Researcher: The target is the DUF771 domain-containing protein from Listeria booriae, possibly a single domain of it.

Target sequence: MIEVKIPIPEDFVLIPKEAYEGLMNAQLEGKWWKMSDLKAHTNLSKEVLESKILLRPRFKQVLDVNCGGFVKYPTGKGSHWLFLASEMTKFLNDYFPQIFAEK

Starting nanobody, numbered sequentially along the chain: QVQLVESGGGSAQPGGSLRLSCAVSGSNSPVLLMGWFRQAPGKQRELVARINSFSGRTNYADSVKGRFTISRDNGWNTVYLQSNSLKPEDSAVYYCNVLLLDASEWDIDEYWGQGTQVTVSS

Modelled complex:
């Protein structure tokens, strides 16, 4: 058995847990999710997310980046759903808390 | 019940200013989208300005960009339209439009004001 002593590498630091949690939350800033990420986060199917929220015309007016929102709607072949992770999470937590309470 | 109370319309000279306001009352539902549309006689109702209450982002019709500013009062569910450098072409009935969340039905309810006349002398 080889015993290895691992010093803290020069590109690492020790930080308090609260600072780490703050960095993880800040990491959502500017991060875009694919549909697979949204499904994993909400534990909802693509069909439910689309039919209940994303494809409802009045929700599209709020969510679509072209309308001032934070969701990139697919426009055709080769186009994919993209969600600004921080804003999409906040939207769901603030307005549909029952979704997360049922998890 | 939900009520939209519009104010601030009236007459102005070319180059003048008016400030429209629309207060939403009668509901505890979150306001998601607020805006102003206008309709001149014989024309279709058109978007003037819109603010996304969640993101804070705004959209303007090209004809009003740089002259009109939409804003809201966070604590009072009121949307404003500051209308500067008014032109005779801005004469229309201005309608407040609000989208409220109905989370219990996974839906959004849309409401319109009664309209307020803006008249800019030629």
């Amino acid at each position: 058995m080889i015993e290895v002593k691992i010093p803290i590498p020069e590109d690492f630091v020790l930080i308090p847990k609260e600072a780490y949690e703050g960095l993880m939350n800040a990491q959502l800033e500017g991060k875009w999710w694919k549909m697979s990420d949204l499904k994993a986060h909400t534990n909802l199917s693509k069909e439910v997310l689309e039919s209940k929220i994303l494809l409802r015309p009045r929700f599209k007016q709020v969510l679509d980046v072209n309308c001032g929102g934070f969701v990139k709607y697919p426009t055709g072949k080769g186009s994919h759903w993209l969600f600004l992770a921080s804003e999409m999470t906040k939207f769901l937590n603030d307005y549909f808390p029952q979704i997360f309470a049922e998890k | 019940q939900v009520q939209l109370v519009e104010s601030g319309g009236g007459s102005a000279q070319p180059g003048g200013s008016l400030r429209l306001s629309c207060a939403v009352s009668g509901s505890n539902s979150p306001v998601l989208l607020m805006g102003w549309f206008r309709q001149a006689p014989g024309k279709q109702r058109e978007l003037v300005a819109r603010i996304n209450s969640f993101s804070g982002r705004t959209n303007y019709a090209d004809s009003v960009k740089g002259r009109f500013t939409i804003s809201r009062d966070n604590g009072w569910n009121t949307v404003y339209l500051q209308s500067n450098s008014l032109k005779p072409e801005d004469s229309a009935v201005y309608y407040c439009n609000v989208l409220l969340l109905d989370a219990s039905e996974w839906d959004i309810d849309e409401y319109w004001g009664q309209g307020t006349q803006v008249t800019v002398s030629s």

Modeller: All structures and binding changes here are computational predictions, unconfirmed by measurement.

Researcher: The binder's F54, in CDR2, rests against the target's F70, E87, K90, F91 and Y95. Assess whether F54L damages binding.

Modeller: It doesn't; predicted binding improves, and F54L enters the reference, the best design so far. Leucine keeps F70, F91 and Y95, trading the charged E87 and K90 for V62. A smaller, branched side chain probably fits this hydrophobic patch better.

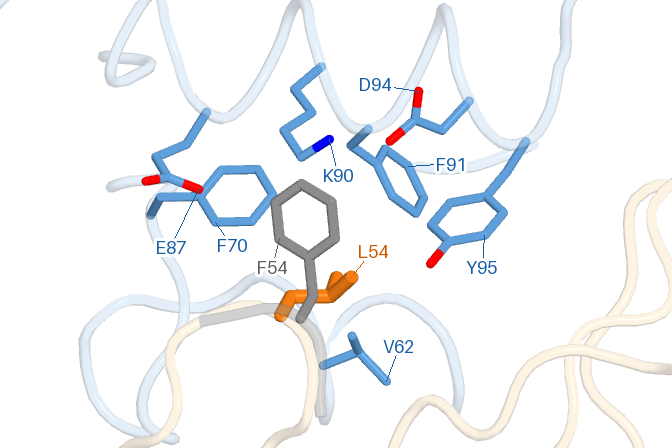
F54L beside target V62, F70, F91 and Y95, with the old side chain gray, the new one orange and target residues blue. Dashes in these pictures mark polar contacts in a single prediction; only those that persist from model to model count as bonds in the text.

Researcher: The binder's L33, in CDR1, lies against target Q61. Does L33F reduce its hold?

Modeller: Yes, the predicted hold is greatly reduced, so L33 stays. No reliable bound arrangement emerges. The rigid ring may be too bulky beside Q61.

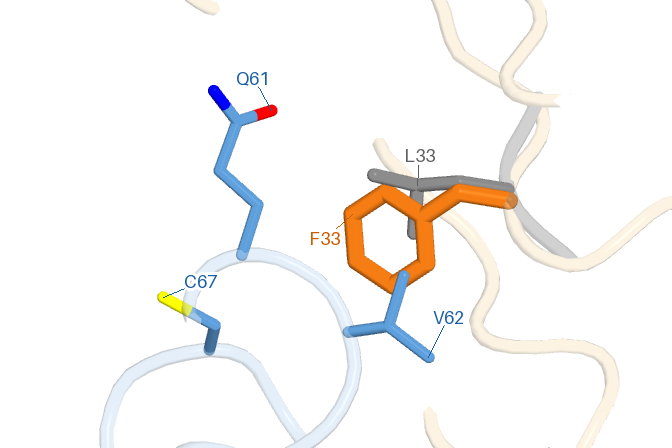
L33F near target Q61, V62 and C67.

Researcher: The binder's N59, in CDR2, only grazes target C67. If we make N59M, do we lose affinity?

Modeller: No, predicted affinity is about the same, and the reference keeps N59. Methionine lies along the target's N66, C67 and G68, but this extra contact brings no clear benefit, perhaps because it is peripheral.

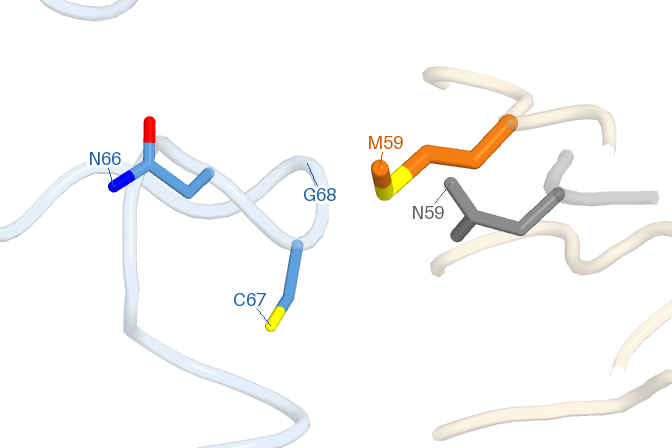
N59M near target N66, C67 and G68.

Researcher: In CDR3, the binder's I108 sits against target R58 and F59, and its backbone hydrogen-bonds to R58. If I108W were the only difference from the reference, would binding remain the same?

Modeller: No, it is predicted to fall sharply, so I108 stays. The complex cannot be modelled with confidence. Tryptophan's bulk might push the backbone away from R58.

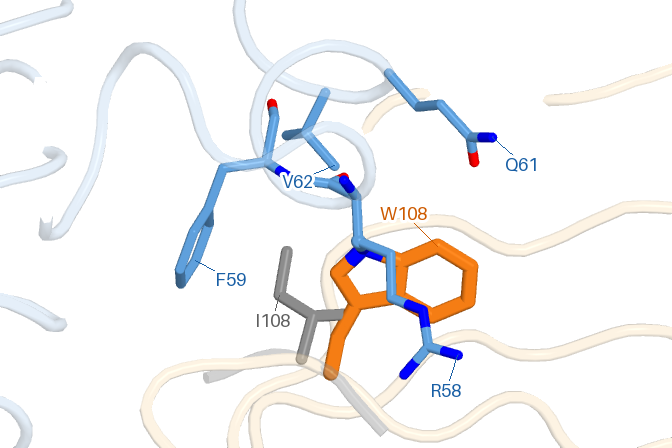
I108W near target R58 and F59.

Researcher: The binder's W106, also in CDR3, touches target K52, I53, F96 and I99, with a backbone hydrogen bond to R56. Give a verdict on W106L: tighter, looser or the same?

Modeller: Looser, in the prediction, so W106 stays. The binder's placement becomes uncertain. Leucine probably cannot cover this largely hydrophobic surface as the broad indole ring does.

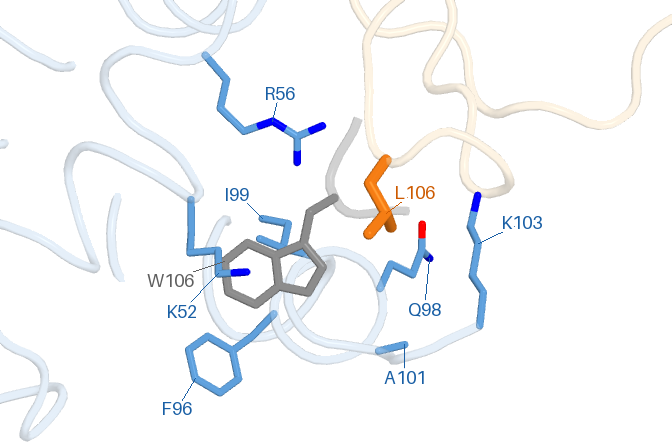
W106L near target K52, R56, F96 and I99.

Researcher: The binder's S55, in CDR2, hydrogen-bonds to the backbone of target G68. Relative to the reference, is S55T a tighter or a looser binder?

Modeller: Tighter, as computed, and it joins F54L in the reference. Threonine retains the bond and also nestles against the target's G69 and F70. Its extra methyl group likely adds packing without sacrificing the hydroxyl. Elsewhere, the binder's L99 now meets target Q61.

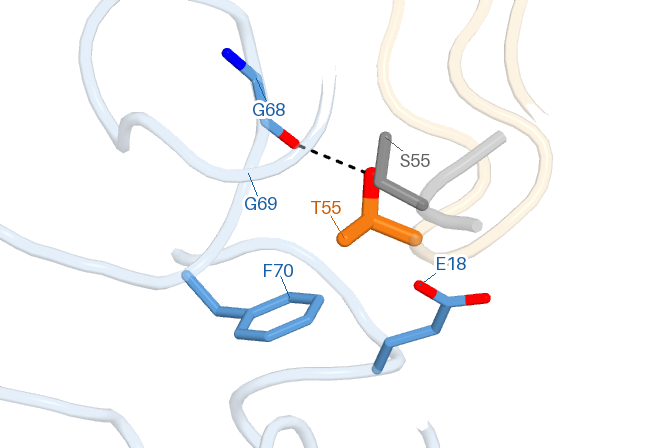
S55T beside target G68, G69 and F70.

Researcher: In this updated reference, the binder's W106 touches target F96 and keeps its backbone bond to R56. Assess whether W106L damages binding here.

Modeller: It does; predicted binding suffers, and tryptophan stays. Leucine preserves the backbone bond but leaves F96 for the target's Q98 and I99. That suggests the large ring contributes something the bond alone cannot.

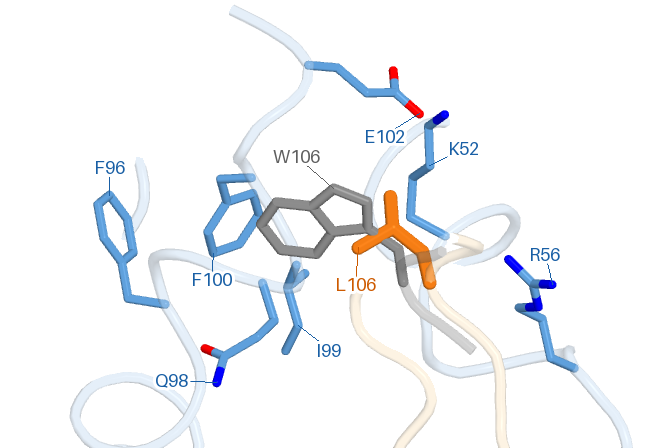
W106L near target R56, F96, Q98 and I99.

Researcher: The binder's L32, in CDR1, lies against target V62 and Y95. Does L32H weaken the hold?

Modeller: Yes, the computed hold is much weaker, so L32 remains. There is no dependable bound model. A flat, polar ring plausibly suits these hydrophobic neighbours poorly.

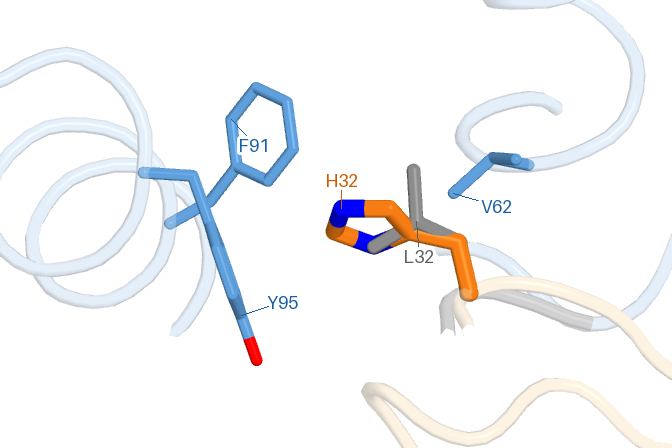
L32H near target V62, F91 and Y95.

Researcher: The binder's R57, in CDR2, lies over target G68 and hydrogen-bonds to the backbone of G69. If we make R57G, do we lose affinity?

Modeller: Yes, predicted affinity falls, and R57 is retained. Glycine makes no lasting contact. Binder T55 also loses target F70, and binder L99 loses Q61, so arginine may steady the interface beyond its own contacts.

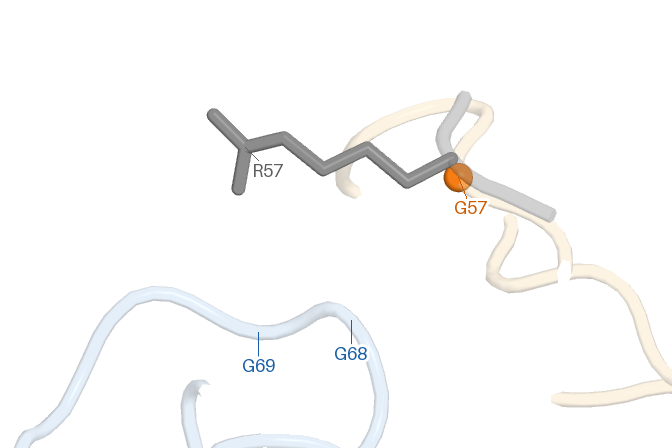
R57G beside target G68 and G69.

Researcher: The binder's L54 touches target V62, F70, F91 and Y95. If L54F, restoring the starting residue, were the only difference, would binding remain the same?

Modeller: No, it is expected to decrease, so L54 stays. Phenylalanine again gives up V62 for E87 and K90. Binder R57 gains a hydrogen bond to the backbone of target G68, but binder L99 loses Q61. Leucine still appears the better fit with T55 present.

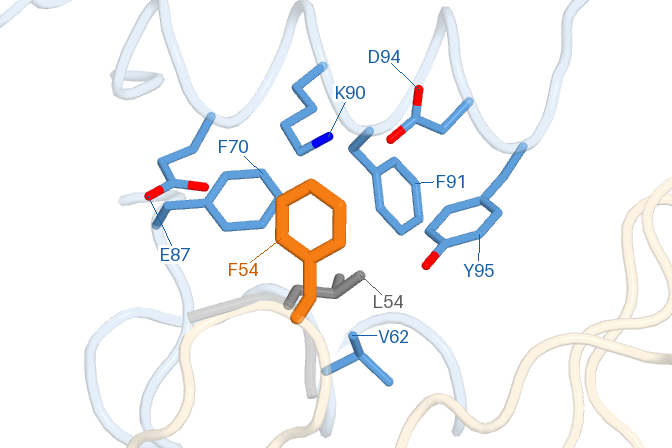
L54F near target V62, F70, E87, K90, F91 and Y95.

Researcher: Back to the binder's L32, against target V62 and Y95. What is the verdict on L32W: tighter, looser or the same?

Modeller: Far looser, by prediction, and the reference is unchanged. No convincing complex emerges. Tryptophan is largely hydrophobic, so polarity alone seems unlikely to explain this position; shape probably matters too.

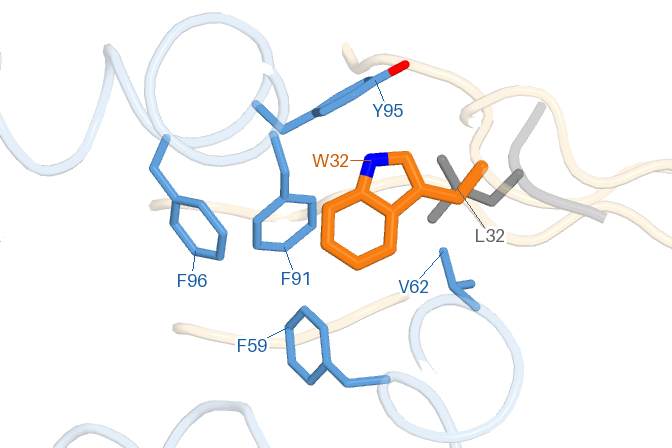
L32W near target V62, F91 and Y95.

Researcher: The binder's N52, in CDR2, hydrogen-bonds to the backbone of target V62. Is N52Y a tighter or a looser binder than the reference?

Modeller: Much looser, as modelled, so N52 stays. The bound arrangement is unresolved. Tyrosine is probably too long to reproduce the close bond made by the small amide.

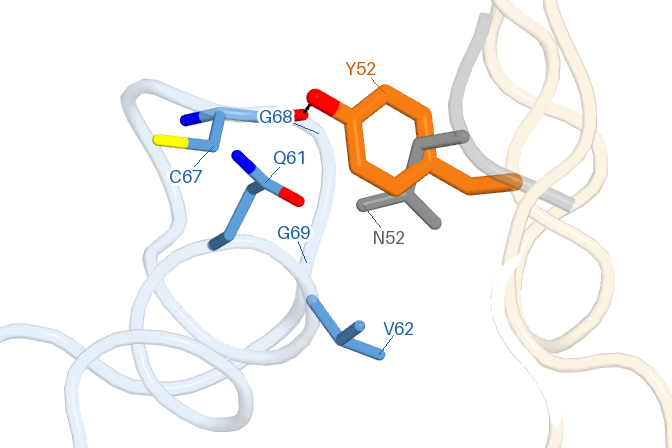
N52Y near target Q61, V62 and C67.

Researcher: Assess whether L32Y, replacing the binder's leucine against target V62 and Y95, damages binding.

Modeller: It does; predicted binding suffers severely, again without a trustworthy complex, and L32 is kept. Histidine, tryptophan and tyrosine all fare badly here, suggesting a space that suits a branched aliphatic side chain better than a flat ring.

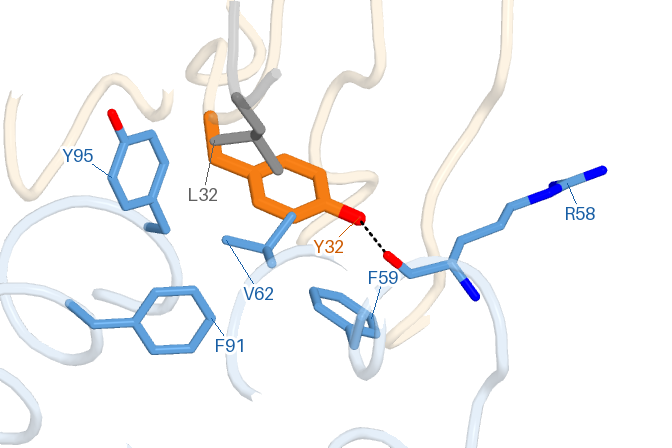
L32Y near target V62, F91 and Y95.

Researcher: The binder's I108 still touches target R58 and F59, with its backbone bonded to R58. With T55 present, does I108W reduce the hold?

Modeller: Yes, the predicted hold drops steeply again, so isoleucine stays. The binder still has no reliable placement, consistent with too little room for tryptophan.

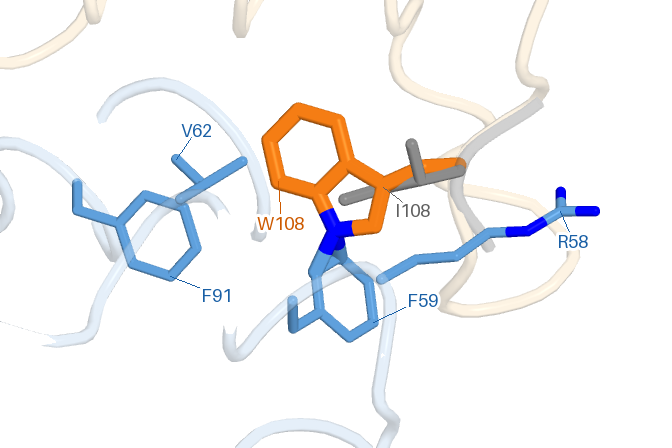
I108W near target R58, F59 and V62.

Researcher: And the binder's L33, against target Q61? If we make L33F in this reference, do we lose affinity?

Modeller: Yes, computed affinity falls a long way, and L33 remains. This time phenylalanine can be placed, but it only brushes the target's Q61 and C67. The ring apparently cannot settle where leucine does.

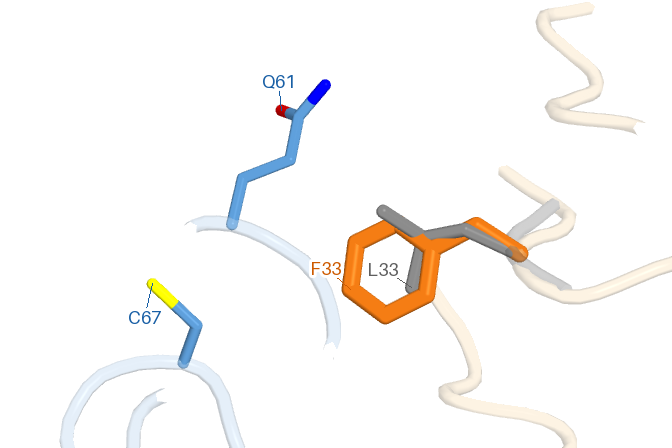
L33F beside target Q61 and C67.

Researcher: The binder's L99, in CDR3, touches target Q61. If L99Y were the only difference, would binding remain the same?

Modeller: No, it is predicted to increase, and Y99 enters the reference. Tyrosine keeps Q61 and also reaches the target's R58. Aromatic rings pack well against arginine, which may explain the gain.

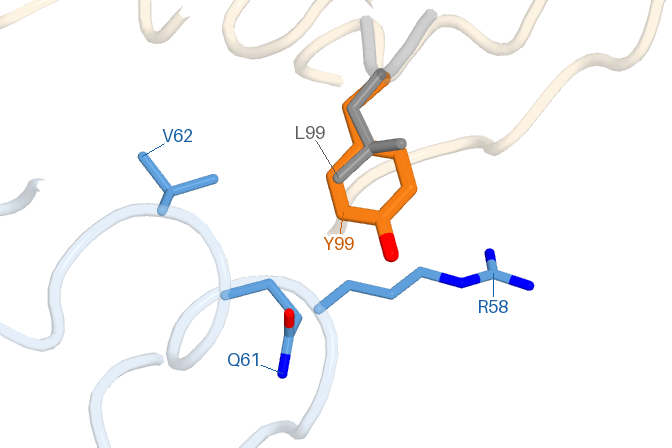
L99Y near target R58, Q61 and V62.

Researcher: Which design is best overall?

Modeller: F54L+S55T+L99Y. It is predicted to bind far better than the start, with moderate confidence in the modelled interface.

Its sequence: QVQLVESGGGSAQPGGSLRLSCAVSGSNSPVLLMGWFRQAPGKQRELVARINSLTGRTNYADSVKGRFTISRDNGWNTVYLQSNSLKPEDSAVYYCNVYLLDASEWDIDEYWGQGTQVTVSS

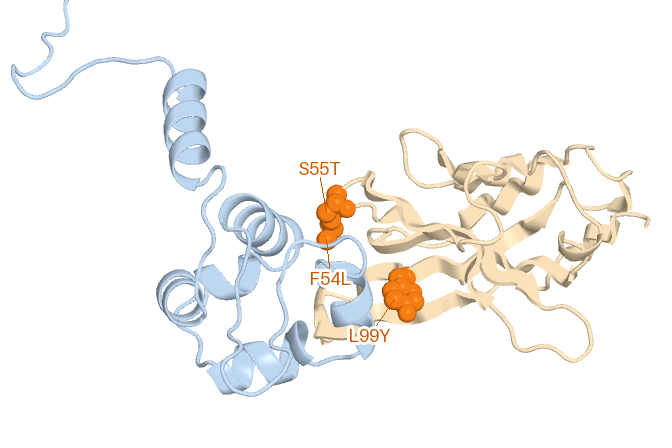
The whole final complex, with the target pale blue, the binder pale orange and the side chains that differ from the start as orange spheres.

Researcher: What does this target want from a binder?

Modeller: The predictions favor leucines at binder positions 32, 33 and 54, gathered around target V62, with L54 also reaching F70, F91 and Y95. In CDR2, they favor hydrogen bonds to the target's backbone: a small amide at 52 for V62, threonine at 55 for G68 and arginine at 57 for G69.

In CDR3, they favor tryptophan at 106 over the target's F96 and I99, and tyrosine at 99 and compact isoleucine at 108 against R58. The binder's D107 and E110 form salt bridges with target R56 and R58, while its P30, R50 and L101 also make contact, though no step tests these five.

They argue against aromatic rings at binder positions 32, 33, 52, 54 and 108, and against shrinking W106 or stripping the side chain from R57.